# A minibinder against a death-on-curing family toxin from *Streptococcus constellatus*

The target is a type II toxin-antitoxin system toxin of the death-on-curing family, from *Streptococcus constellatus*; the sequence shown may be one domain of it.

Target sequence: MTVYMTESYIALLNKKVIGRYSPKEEIRIISPSALNMIVNLPEQYVFGKPLYPTIFDRVAIFYIQLVKKYVFANANKRIAYLALVNFLWLNGYRFSVENKDAEDRTVNIAVQPLTDALLKECKDWIEQHCQRY

Starting binder sequence, 75 residues: MTKEEKEKRIKENLKELKEELNKFAPEDKKKVLEKVDKLKKGEATREEILEAARIAAKNAEAAFYFVQIAQDYLN

A model of the two together, with the target as the first chain:
Amino acid sequence: MTVYMTESYIALLNKKVIGRYSPKEEIRIISPSALNMIVNLPEQYVFGKPLYPTIFDRVAIFYIQLVKKYVFANANKRIAYLALVNFLWLNGYRFSVENKDAEDRTVNIAVQPLTDALLKECKDWIEQHCQRY
Amino acid sequence: MTKEEKEKRIKENLKELKEELNKFAPEDKKKVLEKVDKLKKGEATREEILEAARIAAKNAEAAFYFVQIAQDYLN
């Protein structure tokens, strides 16, 4: 059973990230509707089947959308990465990549449309860098 | 991060976690704090950590502080 990220959890991550790394920057949700969609999308069903059947599918679509949407005034890429780590951790996985790998992935996601190929690449990347804890 | 810095962060997060757990049923609060104690002793199993996370996830702040504590003990 998957433990999902919530709007409140992500908002708290934003507050902690801004407070720790850029305390002079504004803590504000620009798009509450995007945040709502992002947290609910991973658990959706279509015709009685899960739209994102595995934990790695669920985290992948969550991460992609959080990278692509400008939910917060500041620190969106850092929040997306930390949300990815926390989502996996709540579900029994430790995620670790080199900083450059994370940066390159974020740019790659941002510059291309959401397709099945992007989803699969992101899912595979996440799963490849997970270890059960 | 130094051992001392990690211990200070754990202590701060545990204070916050306890405050949030006061909103939970006493049995649920006890279960989560028992797993924090097991984490401190290096005795918590993966299943025990996940059970505590699921209980804490009834409240986003409790879940957040529990995850931070657990990560600090396991890293």

Both the complexes and the binding outcomes described here were computed from models, and none was measured.

## Step 1: A to F at position 53

The edit was A to F at position 53, on the binder's third helix. It is predicted to be strongly damaging, so the starting design remained the incumbent. A53 had only a slight contact with the target's L90. F53 made fuller contact with L90 and also reached V3 of the target, but the neighborhood shifted: the binder's R46 lost its packing against R132 and Y133, and I49 lost Y133. A likely reason is that the large aromatic ring was too bulky for this spot and cost more contact than it brought.

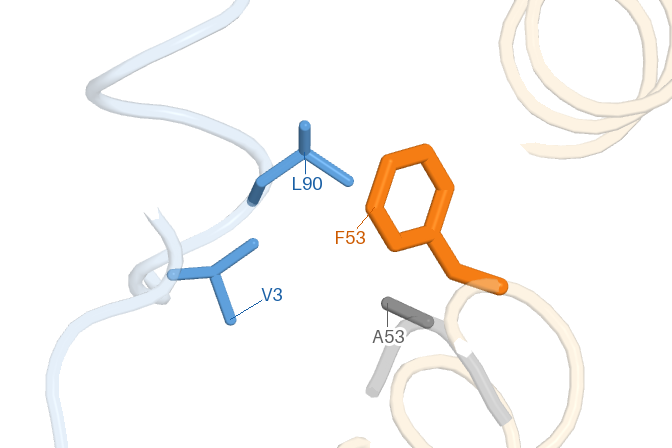
The edit A to F at position 53, with the old side chain in gray, the new one in orange and target residues V3 and L90 in blue. Only one of the repeated predictions is pictured each time, with dashes for its possible hydrogen bonds; a bond that most other predictions lack is treated as absent in the text.

## Step 2: A to L at position 63

Here A63, on the binder's fourth helix, became L. Predicted affinity is lower, and the edit was dropped. A63 rested against the target's Y9; L63 kept that contact and added L90. Around it, however, the binder's F64 let go of Y9 and V67 let go of L90, even as L50 picked up L90 and L74 picked up Y133. The larger side chain probably displaced neighbors that were already using the same surface.

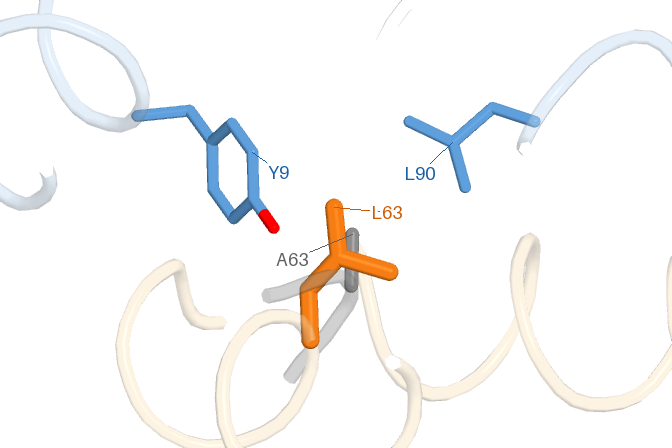
The edit A to L at position 63, shown with target residues Y9 and L90.

## Step 3: R to W at position 46

The next edit was R to W at position 46, on helix 3. It is expected to reduce affinity by a large margin, and R46 was kept. The arginine's side chain hydrogen-bonded to the backbone of the target's G92 and Y133 and packed on G92, R132 and Y133, despite sitting near the like charge of R132. The model of W46 was too uncertain for its contacts to be read. One plausible reason for the loss is that tryptophan cannot replace arginine's several polar contacts.

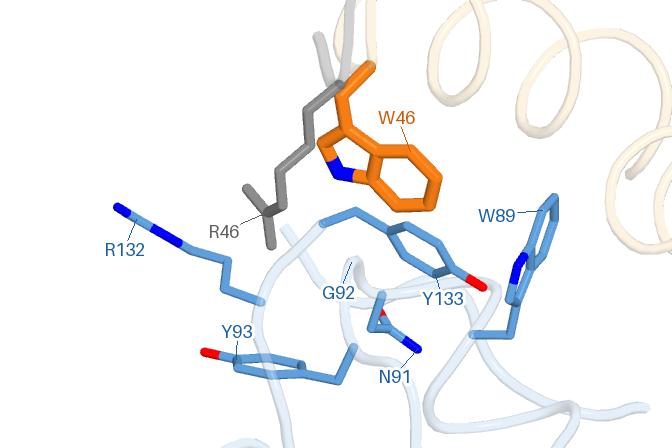
The edit R to W at position 46, shown with target residues that include G92, R132 and Y133.

## Step 4: A to G at position 57

A57, also on helix 3, was changed to G. The edit is predicted to be damaging, and the incumbent stood. A57 made only a slight contact with the target's V3, and G57 made no lasting contact at all. So small a loss at the interface hardly explains the result by itself. Glycine is known to make helices more flexible, which may have contributed.

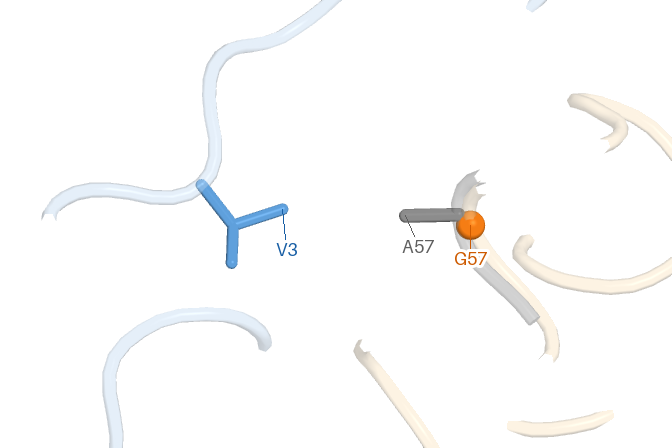
The edit A to G at position 57, shown with target residue V3.

## Step 5: L to V at position 50

This step replaced L50, on helix 3, with V. Lower affinity is predicted, so leucine stayed. L50 packed on the target's N91 and G92. V50 touched L90, N91, G92 and Y133, but only lightly, and the binder's I49 lost its contact with W89. Two polar contacts appeared elsewhere, a salt bridge from E47 to the target's R132 and a hydrogen bond from R54 to the backbone of M1, without rescuing the design. The shorter side chain probably filled the space beside N91 and G92 less well.

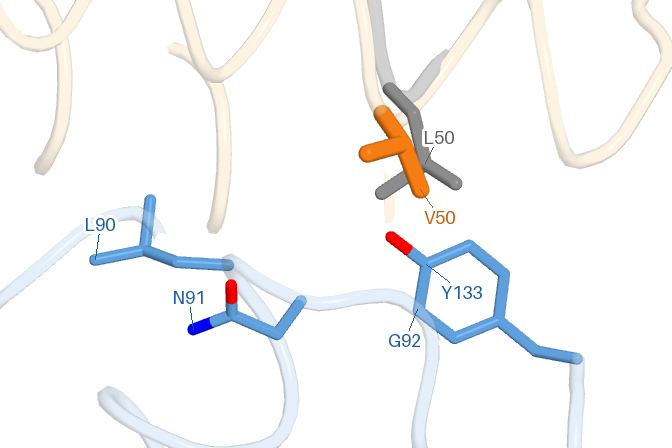
The edit L to V at position 50, shown with target residues L90, N91, G92 and Y133.

## Step 6: Q to R at position 71

Q71, on helix 4, became R. The edit is predicted to be tolerated, with affinity about the same, and since it offered no gain it was not carried forward. Q71 packed on the target's W89, and R71 did likewise. With the main contact preserved, the lack of a clear change is unsurprising: this position seems able to accept either a neutral polar or a positively charged side chain.

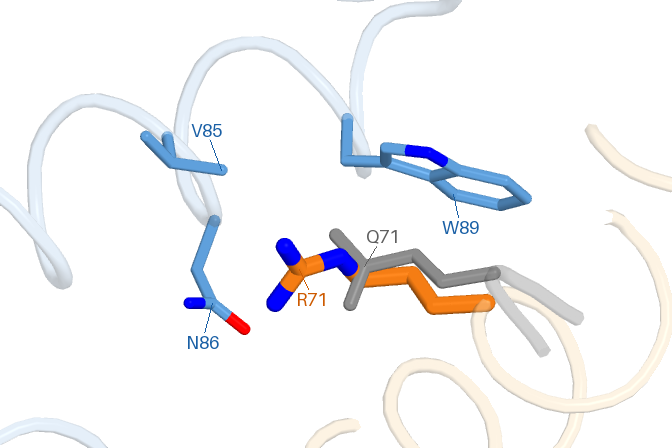
The edit Q to R at position 71, shown with target residues V85, N86 and W89.

## Step 7: F to V at position 64

At position 64, on helix 4, F was exchanged for V. This is expected to reduce affinity, and phenylalanine was retained. F64 lay across the target's Y9, L12, L13 and K16. V64 still met Y9, L12 and K16 but no longer reached L13. The smaller side chain, without an aromatic ring, presumably covered less of this greasy patch.

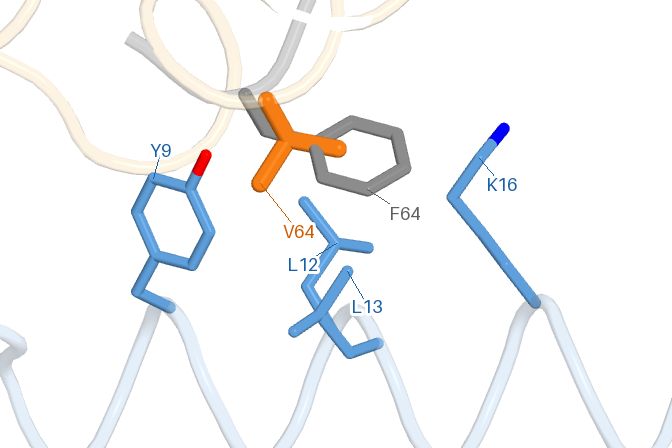
The edit F to V at position 64, shown with target residues Y9, L12, L13 and K16.

## Step 8: R to Q at position 46

Position 46 was revisited with R to Q. Predicted affinity is again lower, though the drop is smaller than with tryptophan, and R46 remained. Q46 kept the hydrogen bonds to the backbone of the target's G92 and Y133, gained one to R132, and removed the like-charge proximity. What it lost was the packing on G92. Relief from the charge was therefore not enough; arginine's greater length may matter here.

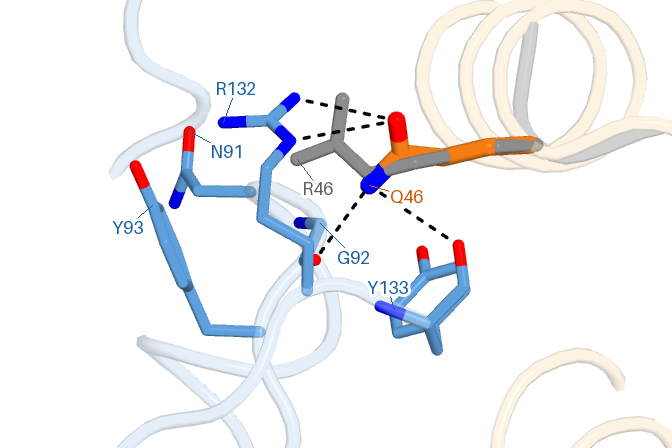
The edit R to Q at position 46, shown with target residues that include G92, R132 and Y133.

## Step 9: L to N at position 50

L50 was now changed to N. The edit is predicted to be damaging, leaving the incumbent as it was. N50 exchanged leucine's packing on the target's N91 and G92 for a hydrogen bond to Y133. The binder's R46 also lost its hydrogen bond to the backbone of G92 and its packing there, while the backbone of L74 gained a hydrogen bond to R94. A polar side chain probably could not repay the lost nonpolar contact.

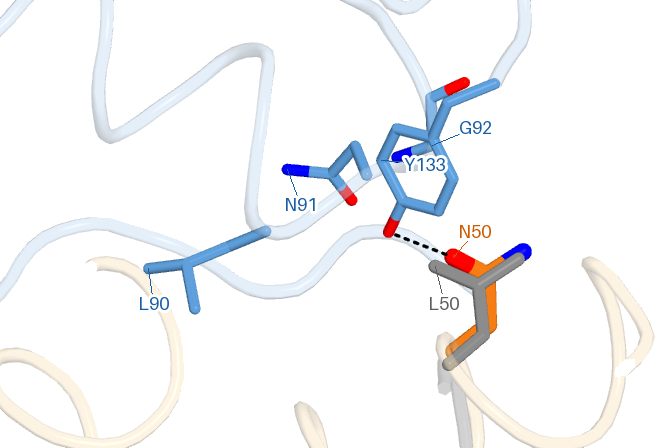
The edit L to N at position 50, shown with target residues L90, N91, G92 and Y133.

## Step 10: A to I at position 60

A60, on helix 4, became I. A large loss of affinity is predicted, and alanine was kept. A60 fitted against the target's S8 and Y9. I60 held both and added L12, and the binder's E61 formed a salt bridge with K16. Against that, F64 lost Y9 and I49 lost W89. The extra contacts look good on paper, but the branched side chain was probably too large for a closely packed spot.

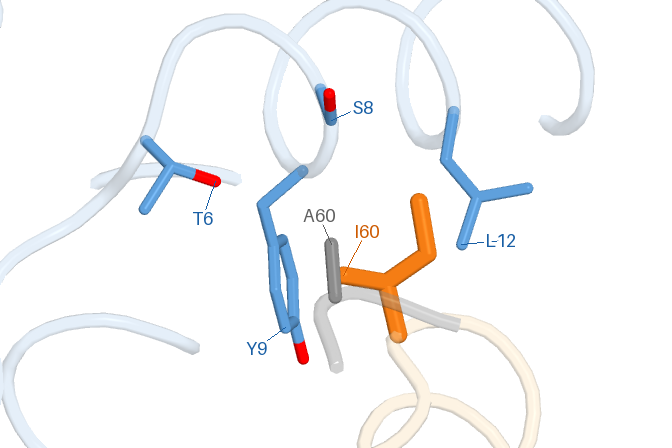
The edit A to I at position 60, shown with target residues T6, S8, Y9 and L12.

## Step 11: L to S at position 50

Serine was the next replacement for L50. It too is expected to reduce affinity, so it was set aside. S50 gave up the packing on the target's N91 and G92 and kept only a faint touch on Y133. The binder's R46 lost its hydrogen bond to the backbone of G92 and its packing on that residue. Being both small and polar, serine probably left this part of the surface poorly covered.

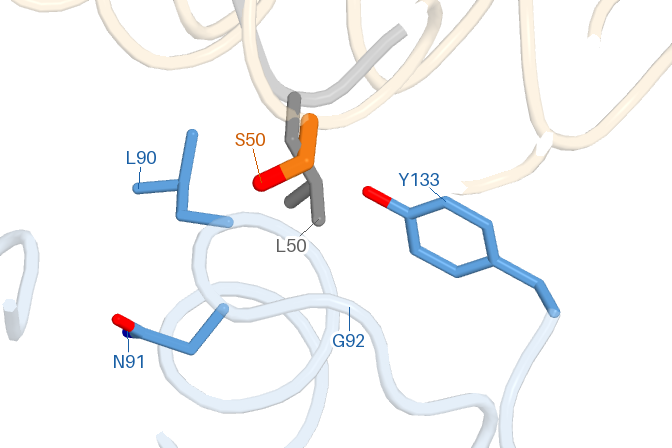
The edit L to S at position 50, shown with target residues L90, N91, G92 and Y133.

## Step 12: R to D at position 46

Here R46 was changed to D. The edit is predicted to be highly damaging, and it was rejected. An acidic side chain near the target's R132 might seem attractive, yet D46 formed no salt bridge with it in the model. It packed only on Y133, and the hydrogen bonds to the backbone of G92 and Y133 were gone. The short side chain probably could not cover what arginine had covered.

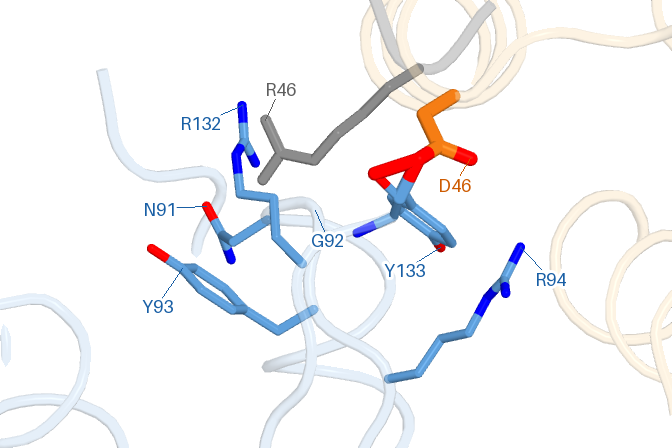
The edit R to D at position 46, shown with target residues that include G92, R132 and Y133.

## Step 13: L to K at position 74

L74, near the end of helix 4, became K. The edit is predicted to be advantageous, so the design with K74 became the incumbent. Both side chains packed on the target's W89, and no other contact changed, so the contacts do not explain the gain. At most, they show that lysine's charge and length were compatible with a place beside this tryptophan.

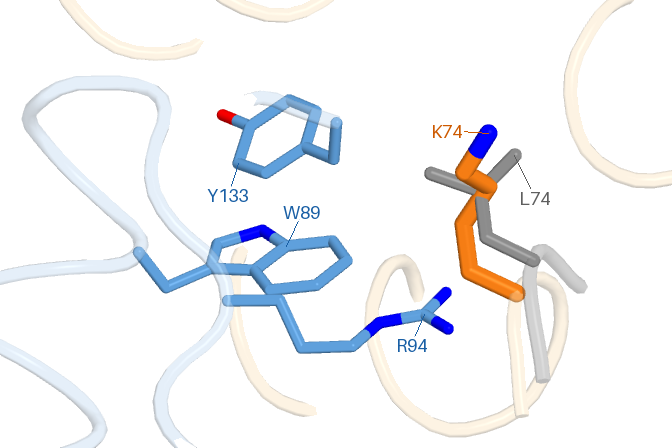
The edit L to K at position 74, shown with target residues W89, R94 and Y133.

## Step 14: A to N at position 60

With K74 in place, A60 was changed to N. Predicted affinity is lower, and A60 stayed. In this incumbent A60 packed on the target's S8 alone. N60 packed on T6 and S8 and hydrogen-bonded to both. That apparent improvement did not carry through to the prediction. As with isoleucine, the side chain was bigger than alanine, and lack of room is a reasonable suspicion, though the contacts do not prove it.

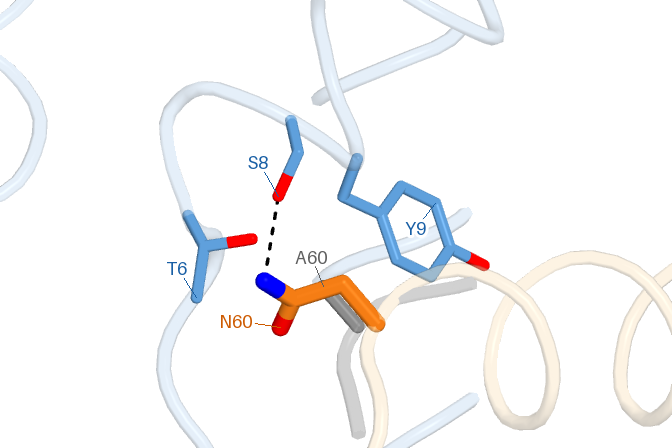
The edit A to N at position 60, shown with target residues T6, S8 and Y9.

## Step 15: A to L at position 63

A to L at position 63 was tried again, now beside K74. This time it is predicted to be severely damaging, and A63 was retained. L63 again spanned the target's Y9 and L90, while the binder's F64 lost Y9 and V67 lost L90. Q68 also lost its hydrogen bond to N86. New polar contacts from E61 and Y65 to K16 did not compensate. The repeated displacement of neighbors again suggests that leucine was too large.

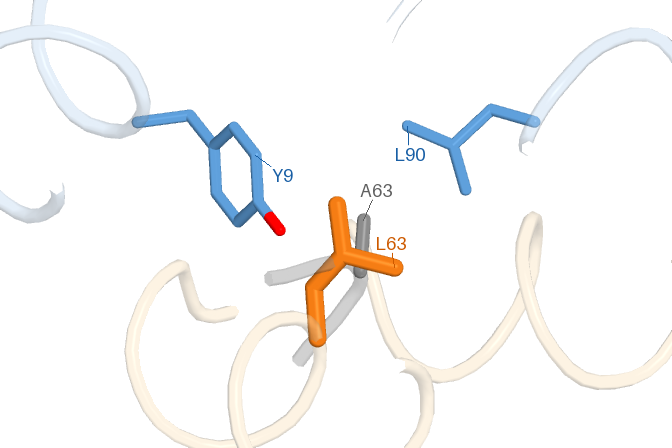
The edit A to L at position 63 in the K74 design, shown with target residues Y9 and L90.

## Step 16: A to F at position 53

A to F at position 53 was also repeated in the K74 design. It is still expected to reduce affinity greatly, and the incumbent was unchanged. F53 packed on the target's V3 and L90, as before. The binder's R46 lost its hydrogen bond to the backbone of G92 and its packing on R132, even though E61 and Y65 gained polar contacts with K16. The bulky ring once more seems a poor fit among its neighbors.

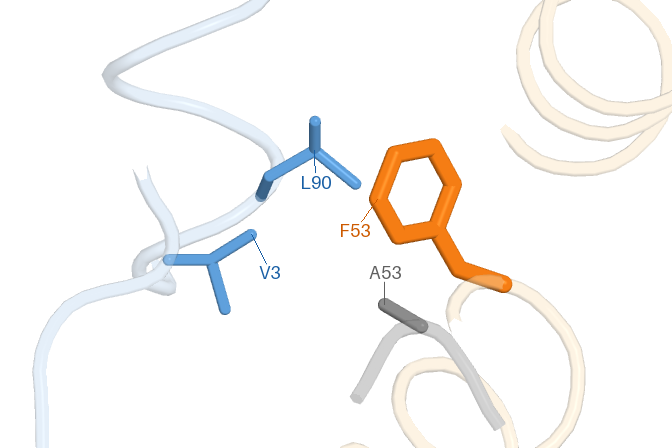
The edit A to F at position 53 in the K74 design, shown with target residues V3 and L90.

## Step 17: A to P at position 70

A70, within helix 4, was changed to P. The predicted effect is strongly damaging, so alanine was kept. P70 still packed on the target's W89, but the binder's Q71 and K74 both lost that residue, and Q68 lost its hydrogen bond to N86. Proline is a well-known helix disruptor, which probably explains why losses appeared along the helix rather than at position 70 itself.

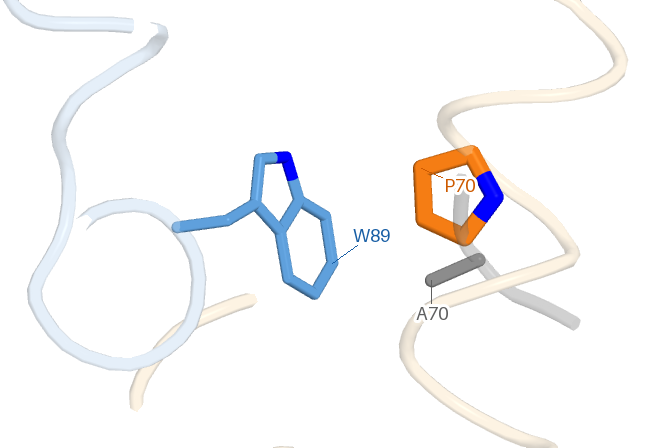
The edit A to P at position 70, shown with target residue W89.

## Step 18: A to M at position 53

Position 53 now received M in place of A. Higher affinity is predicted, and M53 was carried forward alongside K74. A53 had barely met the target's L90, whereas M53 packed on both W89 and L90, with no neighboring contacts lost. Methionine is nonpolar like phenylalanine but slimmer and more flexible, which may be why it could add contact here without the disruption seen with the ring.

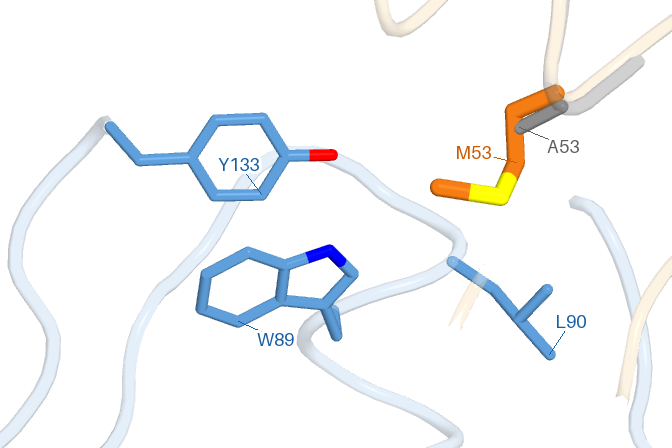
The edit A to M at position 53, shown with target residues W89, L90 and Y133.

## Step 19: A to F at position 70

A70 was changed to F in the design carrying K74 and M53. The edit is predicted to enhance affinity, and F70 joined the incumbent. A70 had packed on the target's W89; F70 packed on W89 and Y133, and the binder's Q71 gained a hydrogen bond to W89. A large aromatic side chain probably suits this place because it lies between two aromatic residues of the target.

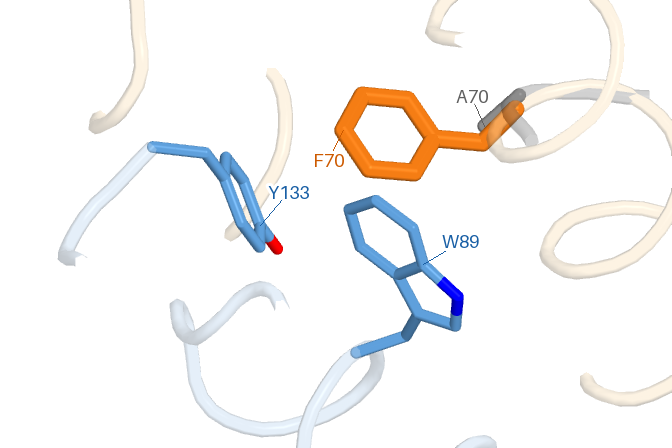
The edit A to F at position 70, shown with target residues W89 and Y133.

## The best design

The best design overall combines K74, M53 and F70, and its predicted affinity is far higher than that of the starting design.

Final binder sequence: MTKEEKEKRIKENLKELKEELNKFAPEDKKKVLEKVDKLKKGEATREEILEAMRIAAKNAEAAFYFVQIFQDYKN

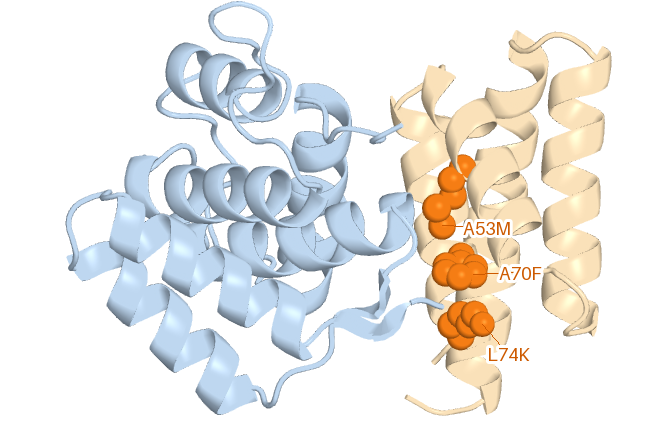
The whole final complex, with the target in pale blue, the binder in pale orange and the changed side chains as orange spheres.

## What this target wants from a binder

The predictions favor a binder whose third and fourth helices cover two connected areas. Around the target's W89, L90 and Y133, they favor nonpolar bulk in the right places: a flexible M53 and an aromatic F70. K74 also helps beside W89, for reasons the contacts leave open, while position 71 accepts Q or R. Proline at position 70 should be avoided.

Near the target's G92 and R132, the predictions favor keeping R46, whose reach and hydrogen bonds outweighed its closeness to a like charge; Q, W and D all fared worse. L50 should remain a full-sized nonpolar side chain against N91 and G92, since V, N and S all lost out.

Along the target's Y9, L12, L13 and K16, F64 is worth its size. Its neighbors A60 and A63 are better left small: N and I at position 60, and L at position 63, were all predicted to weaken binding even where they added contacts. A57 is better not reduced to glycine.

The broader lesson is that a new contact is no guarantee of a gain. F at position 53 and L at position 63 each reached more of the target while neighboring contacts were lost, and both were predicted to be damaging on two backgrounds. Before enlarging a side chain here, check what its neighbors stand to lose.